Designing a minibinder against an IS200-family transposase

A loop tyrosine, flanked by a lysine and an arginine, marks this site on an IS200-family transposase from Gammaproteobacteria. Nearby helices and loops mix glutamates with hydrophobic side chains.

Target sequence: MSLKIEGSLPSFENSFHFHAIAKYRSKVFSPEIAERTEALLFEKSKELGWTIVEFAADEDHIHFLIKSDSEPSQIAHRLFGYSSFALRKEFPELKELNKNQFWASEQCNCISNKSHYDNTVAYIKRHQKV

Starting binder, 86 residues: GKEELKKRRERLYLVRIIAHAAYEEGLGISAEQIIDKLAKKLPEEDVKRLREYAERLKGLSPKEQAKRLIEYADELIKEVEERLKQ

Predicted structure:
């Protein structure tokens, strides 16, 4: 599991745009798995005092914008570590794809200003299901 | 009803997911073996169709069988999605 971080800290309003790709780039995000992934990320974020502003899932990847006063690596560790564990527990069949991980790669763009923030929100909304 | 169709779709996605893993990892398992792993979770009609299709794949390499099974699962999912629009 590796995280690629782009942009400078501190980010605009503690905002980060995360992109994560499921292992093997399979069409793993069936409607149910996508709904559970979103719920798990929102629940863990709320527990940690973080706010997911927008979320979208596609066939093999997710995008979200999150507000957090934590470092991007800690955000990724807590959210992707948790969701990987929980998804494999809830959908045991996913262990056939990977025994120990669900996420293959993760990227974080630190939001630089309001325009970047607004553009990121719009981008994510365009990728929310039809 | 629609809830049963959604469950069927989810389970067909699992067939596709496992077949994709078999294809990418070169697991050497046949389409029949993949279907058997999921048979208890699928409606009998789907199991029958999948097994009949897998029979037609005998003789092909496991990797080619997995590729064909991915394609067939996608067709079945499309059928379910069309019915969900009604």
């Amino acid at each position: 599991m590796s995280l690629k971080i782009e942009g400078s800290l501190p980010s605009f309003e503690n905002s980060f745009h995360f992109h994560a790709i499921a292992k093997y780039r399979s069409k793993v995000f069936s409607p149910e798995i996508a709904e559970r992934t979103e719920a798990l990320l929102f629940e863990k974020s709320k527990e940690l005092g973080w706010t997911i502003v927008e979320f979208a899932a596609d066939e093999d990847h997710i995008h979200f914008l999150i507000k957090s006063d934590s470092e991007p690596s800690q955000i990724a560790h807590r959210l992707f570590g948790y969701s990987s564990f929980a998804l494999r527990k809830e959908f045991p069949e996913l262990k056939e794809l990977n025994k120990n991980q669900f996420w293959a790669s993760e990227q974080c763009n630190c939001i630089s200003n309001k325009s970047h923030y607004d553009n990121t929100v719009a981008y994510i909304k365009r990728h929310q299901k039809v | 009803g629609k809830e049963e169709l959604k469950k069927r779709r989810e389970r067909l996605y699992l067939v596709r997911i496992i077949a994709h893993a078999a294809y990418e990892e070169g697991l050497g398992i046949s389409a029949e073996q993949i279907i058997d792993k999921l048979a208890k979770k699928l409606p009998e009609e789907d199991v029958k169709r999948l097994r009949e299709y897998a029979e037609r794949l005998k003789g092909l390499s496991p990797k080619e069988q997995a590729k064909r099974l991915i394609e067939y699962a996608d067709e079945l999912i499309k059928e379910v999605e069309e019915r969900l629009k009604q």

All structures and binding effects here are computed, so experiments could tell a different story. The binder meets the target mainly through helix 1, with help from helix 2. Each variant is made from the incumbent, the best design so far, and compared with it.

What does K6R, exchanging one positive side chain for another early in helix 1, do?

Result: Predicted binding is essentially unchanged, and the starting design stays. The lysine has no consistent target partner, and the variant's placement is too uncertain to interpret.

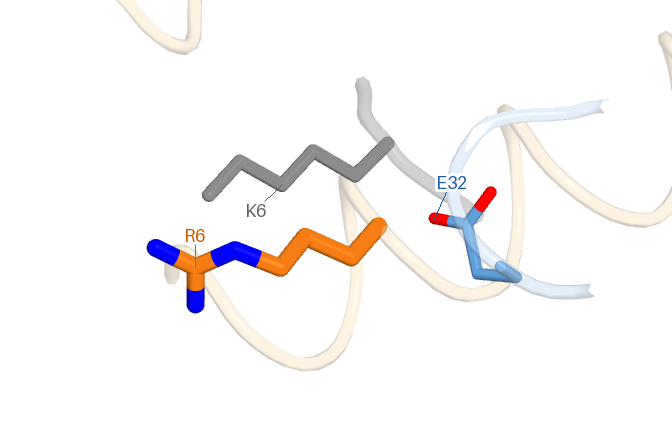
K6R is shown near target E32, with the old side chain gray, the new one orange and the target blue. Only one of the repeated predictions is pictured each time, with dashes for its possible hydrogen bonds; the text counts only contacts that most of the models share.

How does E10I, trading an acid for a branched hydrophobic residue in helix 1, fare?

Result: A predicted gain makes this the incumbent. The glutamate hydrogen-bonds to target S30 but lies against the similarly charged E32. Isoleucine gives up that bond and rests against target E32 and F91, probably relieving repulsion while burying nonpolar surface. Binder K6 now touches target E32, binder R9 forms a salt bridge with it, and binder Y13 trades target P31 for F29.

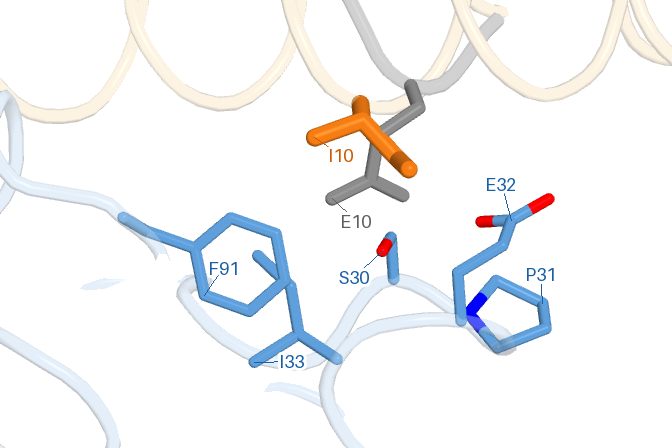
E10I is shown with target S30, P31, E32, I33 and F91.

Does K37R, which keeps a positive charge in helix 2, matter?

Result: It brings a large predicted loss. The lysine forms a salt bridge with target E96. Arginine could in principle do likewise, but the variant has no reliable placement, leaving the loss unexplained.

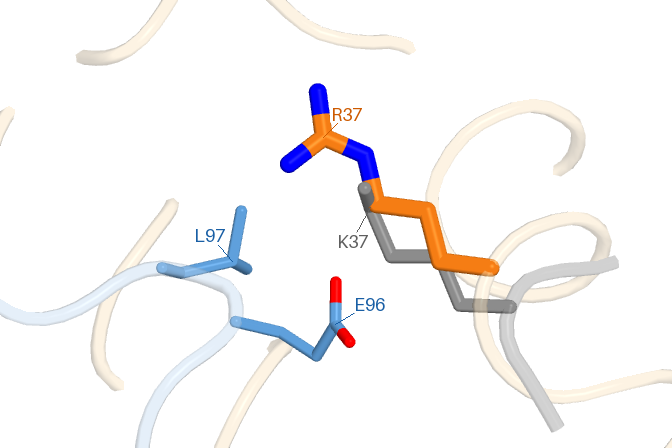
K37R is shown with target E96 and L97.

What about E25I + K41E, removing an acid from helix 1 and reversing a charge in helix 2?

Result: The predicted loss is large. Binder E25 forms a salt bridge with target K23 and a hydrogen bond with Y24, while binder K41 pairs with target E93. Isoleucine cannot replace those polar bonds, and glutamate would likely repel E93. The new geometry is uncertain, and neither mutation can be blamed alone.

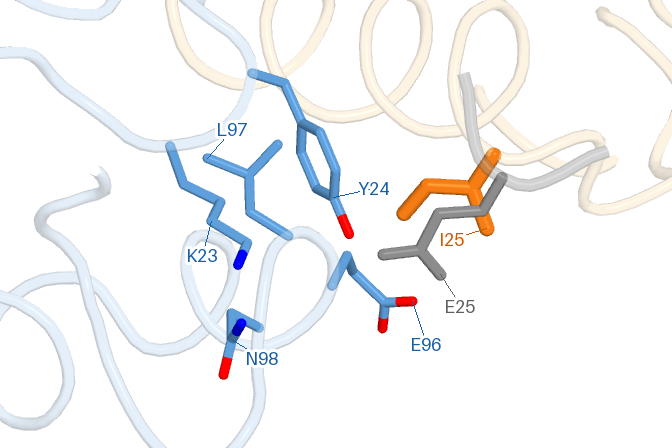
E25I is shown with target K23, Y24, E96, L97 and N98.

What happens with I29L, which shifts a side-chain branch in a binder loop?

Result: The variant shows a predicted loss. Contacts do not explain it, since the isoleucine has no persistent target partner in the incumbent and the variant cannot be placed reliably.

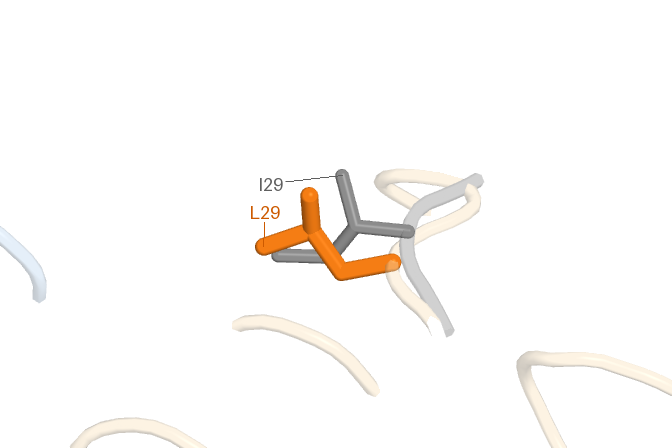
I29L is shown with no target residue close enough to draw.

How does the longer, unbranched side chain of I17M do in helix 1?

Result: A large predicted loss follows. Isoleucine sits against a hydrophobic patch of target V28, L94 and L97. Flexible methionine may be costlier to hold in place there, though no dependable structure is available to support this.

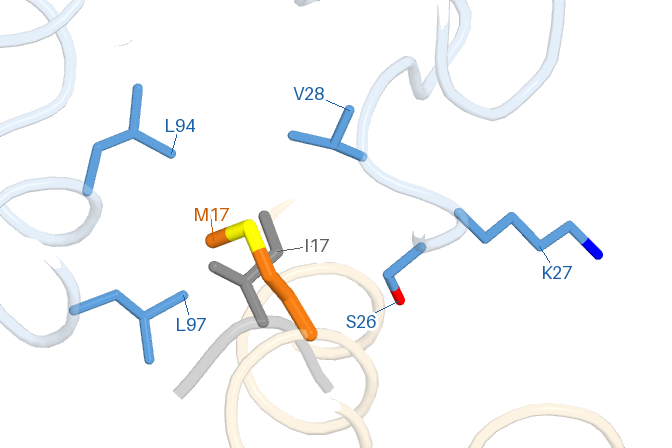
I17M is shown with target S26, K27, V28, L94 and L97.

What comes of K6R + K41R, putting an arginine in each of helices 1 and 2?

Result: The pair gives a predicted gain and joins E10I in the incumbent. The partners stay the same: binder position 6 touches target E32, and position 41 keeps its salt bridge with target E93. Arginine's broader charged group may engage these acids better. K6R alone is neutral in the starting design, which hints at K41R, but that mutation is never tested alone.

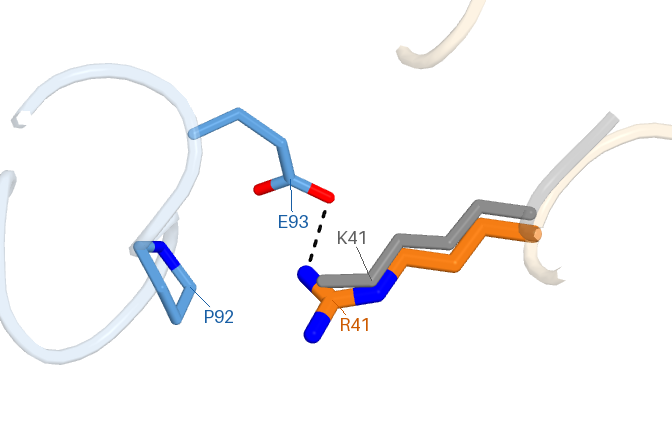
K41R is shown with target P92 and E93.

What does the larger ring of H20Y do in helix 1?

Result: It causes a predicted loss. Histidine hydrogen-bonds to target S26, whereas tyrosine touches S26 without that bond. Both the tyrosine and binder A21 gain contact with target Y24, but this apparently fails to repay the missing polar interaction.

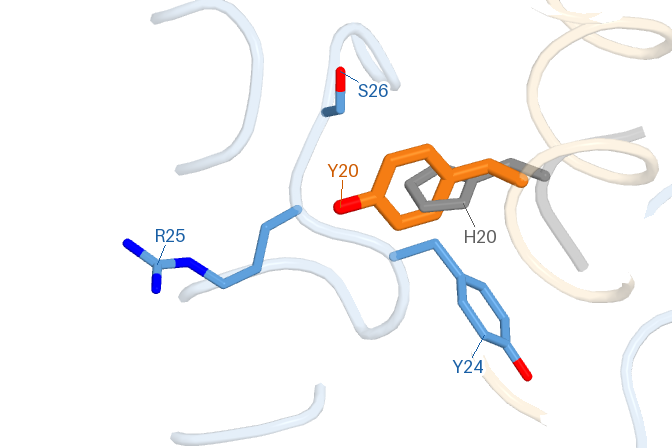
H20Y is shown with target Y24, R25 and S26.

And Y13L, replacing a helix 1 ring with an aliphatic side chain?

Result: The outcome is a predicted loss. Tyrosine lies along target K27, V28, F29 and S30. Leucine reaches only K27, and the binder sits differently, suggesting that the broad ring helps position it on this loop.

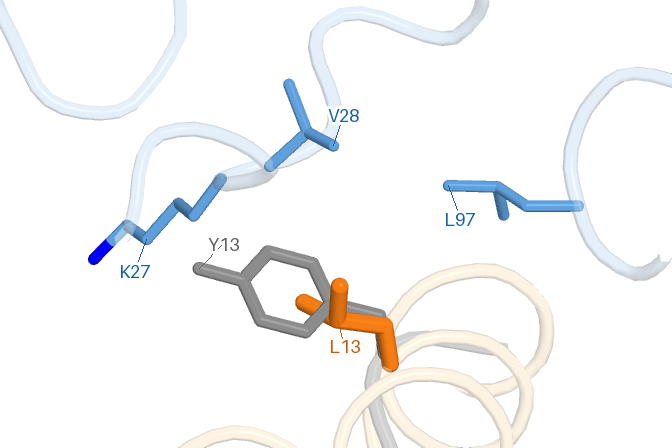
Y13L is shown with target K27, V28 and L97, the old binder laid onto the new pose.

How does R9Y, exchanging charge for an aromatic ring in helix 1, turn out?

Result: The variant suffers a large predicted loss. Arginine leans on target P31 and forms a salt bridge with E32. Neutral tyrosine cannot supply that pairing, a plausible cause, although the variant's position is unresolved.

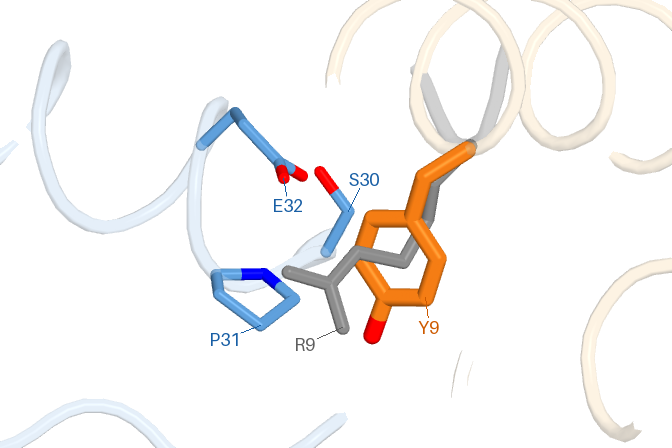
R9Y is shown with target S30, P31 and E32, the variant laid onto the earlier design's pose.

What if helix 1 takes a small branched residue through Y13V?

Result: This is a predicted loss. The tyrosine's contacts with target K27 through S30 disappear, and valine meets target L97 in an altered binding arrangement. Like leucine, it seems too small to span the loop.

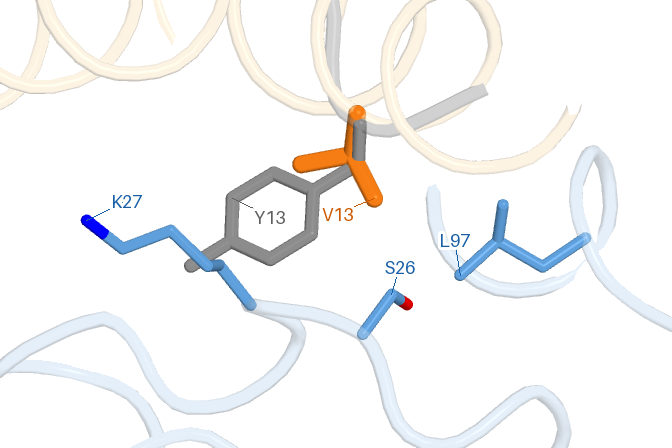
Y13V is shown with target S26, K27 and L97, the old binder laid onto the new pose.

Does I10M, which keeps this helix 1 position nonpolar, make a difference?

Result: It does, with a large predicted loss. Isoleucine fits against target E32 and F91, while the methionine variant has no trustworthy placement. Both lack the original negative charge, so isoleucine's compact shape probably matters too.

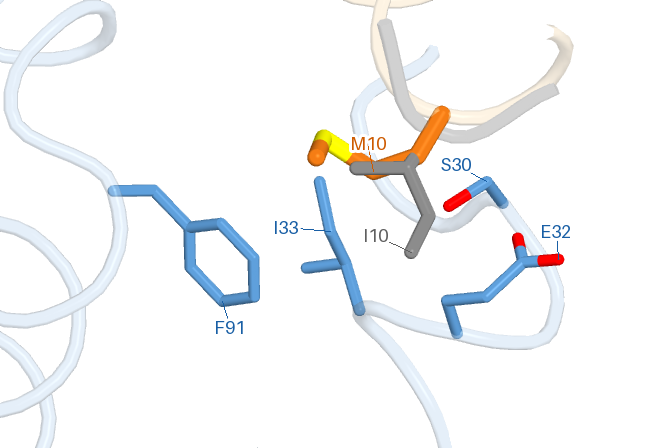
I10M is shown with target S30, E32, I33 and F91.

What follows when A21M lengthens a small side chain in helix 1?

Result: There is a predicted loss. Alanine touches target L97, and methionine also reaches Y24 and N98. The added contacts do not explain the loss, though crowding is possible.

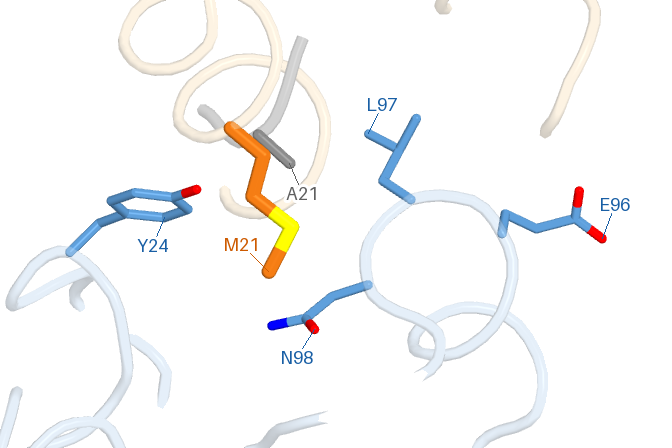
A21M is shown with target Y24, E96, L97 and N98.

How does the design respond when R6G removes a helix 1 side chain?

Result: It takes a predicted loss. Arginine rests against target E32, which glycine only grazes. Lost charge attraction and glycine's tendency to loosen helices could both contribute.

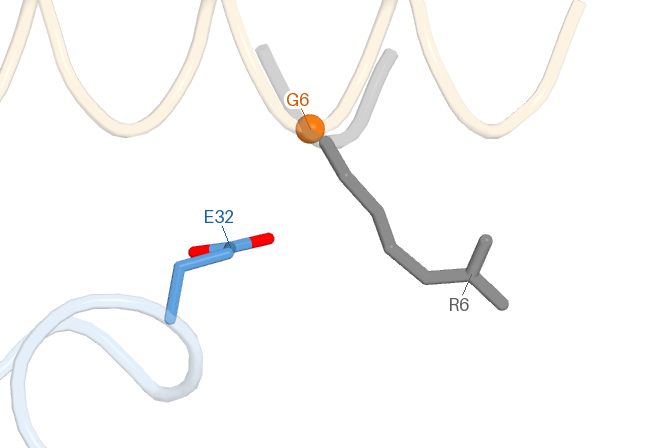
R6G is shown with target E32.

What does shortening an acid in helix 1 with E24D do?

Result: The mutation produces a predicted loss. Binder E24 lies against target Y24, but aspartate scarcely reaches it, so length seems to matter. New contacts from binder A21 to target Y24 and from binder R41 to target P92 do not compensate.

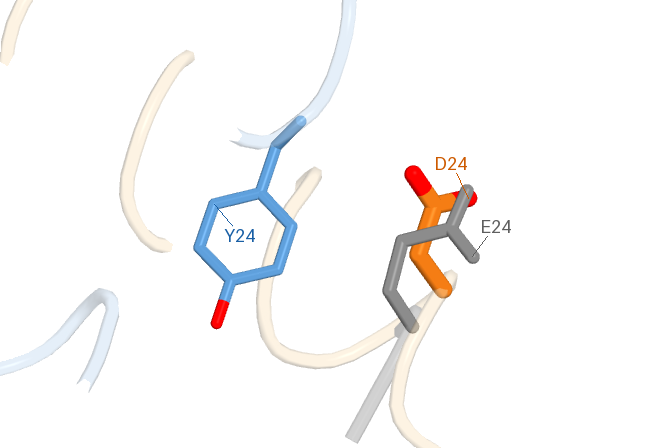
Binder mutation E24D is shown with target Y24.

How does I17Y, placing a ring and a hydroxyl in helix 1, fare?

Result: A large predicted gain makes it the incumbent. Tyrosine keeps isoleucine's contacts with target V28 and L94, gives up L97, reaches Y24 and S26, and hydrogen-bonds to N98. A rigid ring with a polar tip seems to suit this mixed surface, and methionine offers neither feature. Binder I10 and L14 also gain contact with target I33, and binder A21 with target Y24.

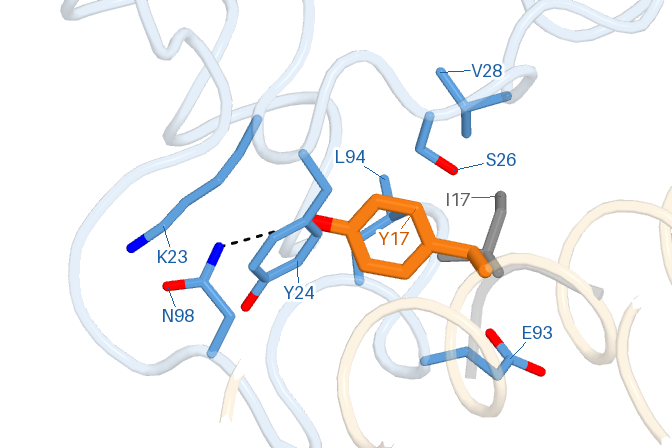
I17Y is shown with target K23, Y24, S26, V28, E93, L94 and N98.

The best design overall carries K6R + E10I + I17Y + K41R. It shows a large predicted gain over the start, with a confidently modelled interface.

Final sequence: GKEELRKRRIRLYLVRYIAHAAYEEGLGISAEQIIDKLAKRLPEEDVKRLREYAERLKGLSPKEQAKRLIEYADELIKEVEERLKQ

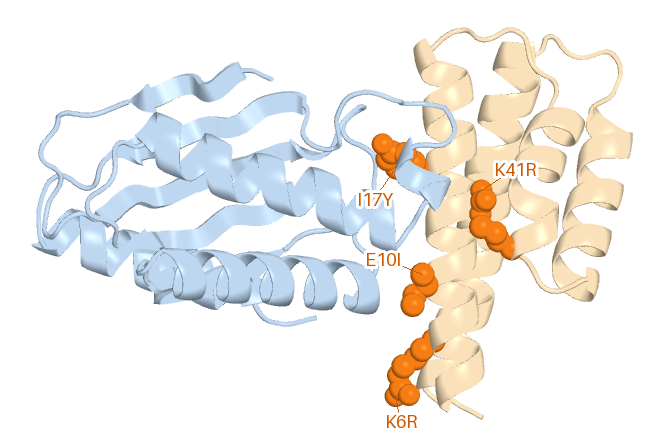
The final complex is shown with the target pale blue, the binder pale orange and the side chains that differ from the start as orange spheres.

For this target, the predictions favor a helix with tyrosines at binder positions 13 and 17, the first lying along target K27 through S30 and the second reaching from that loop to L94 and N98. They favor isoleucine at binder position 10, against target E32, I33 and F91. Binder L14 and I18 add hydrophobic contact but are not varied.

Around this core, the predictions favor positive side chains facing the target's acids: binder R6 and R9 at target E32, and binder K37 and R41 near target E96 and E93. They also favor keeping binder H20 for its hydrogen bond, a small A21 and a full-length E24. Binder E25 pairs with target K23, though it is never tested alone.

The changes to avoid, by these predictions, are an acid at binder position 10, smaller aliphatic residues at 13, methionine at 10, 17 or 21, and removal of the positive charges. Even conservative swaps need checking, since K37R, I29L and E24D all bring predicted losses.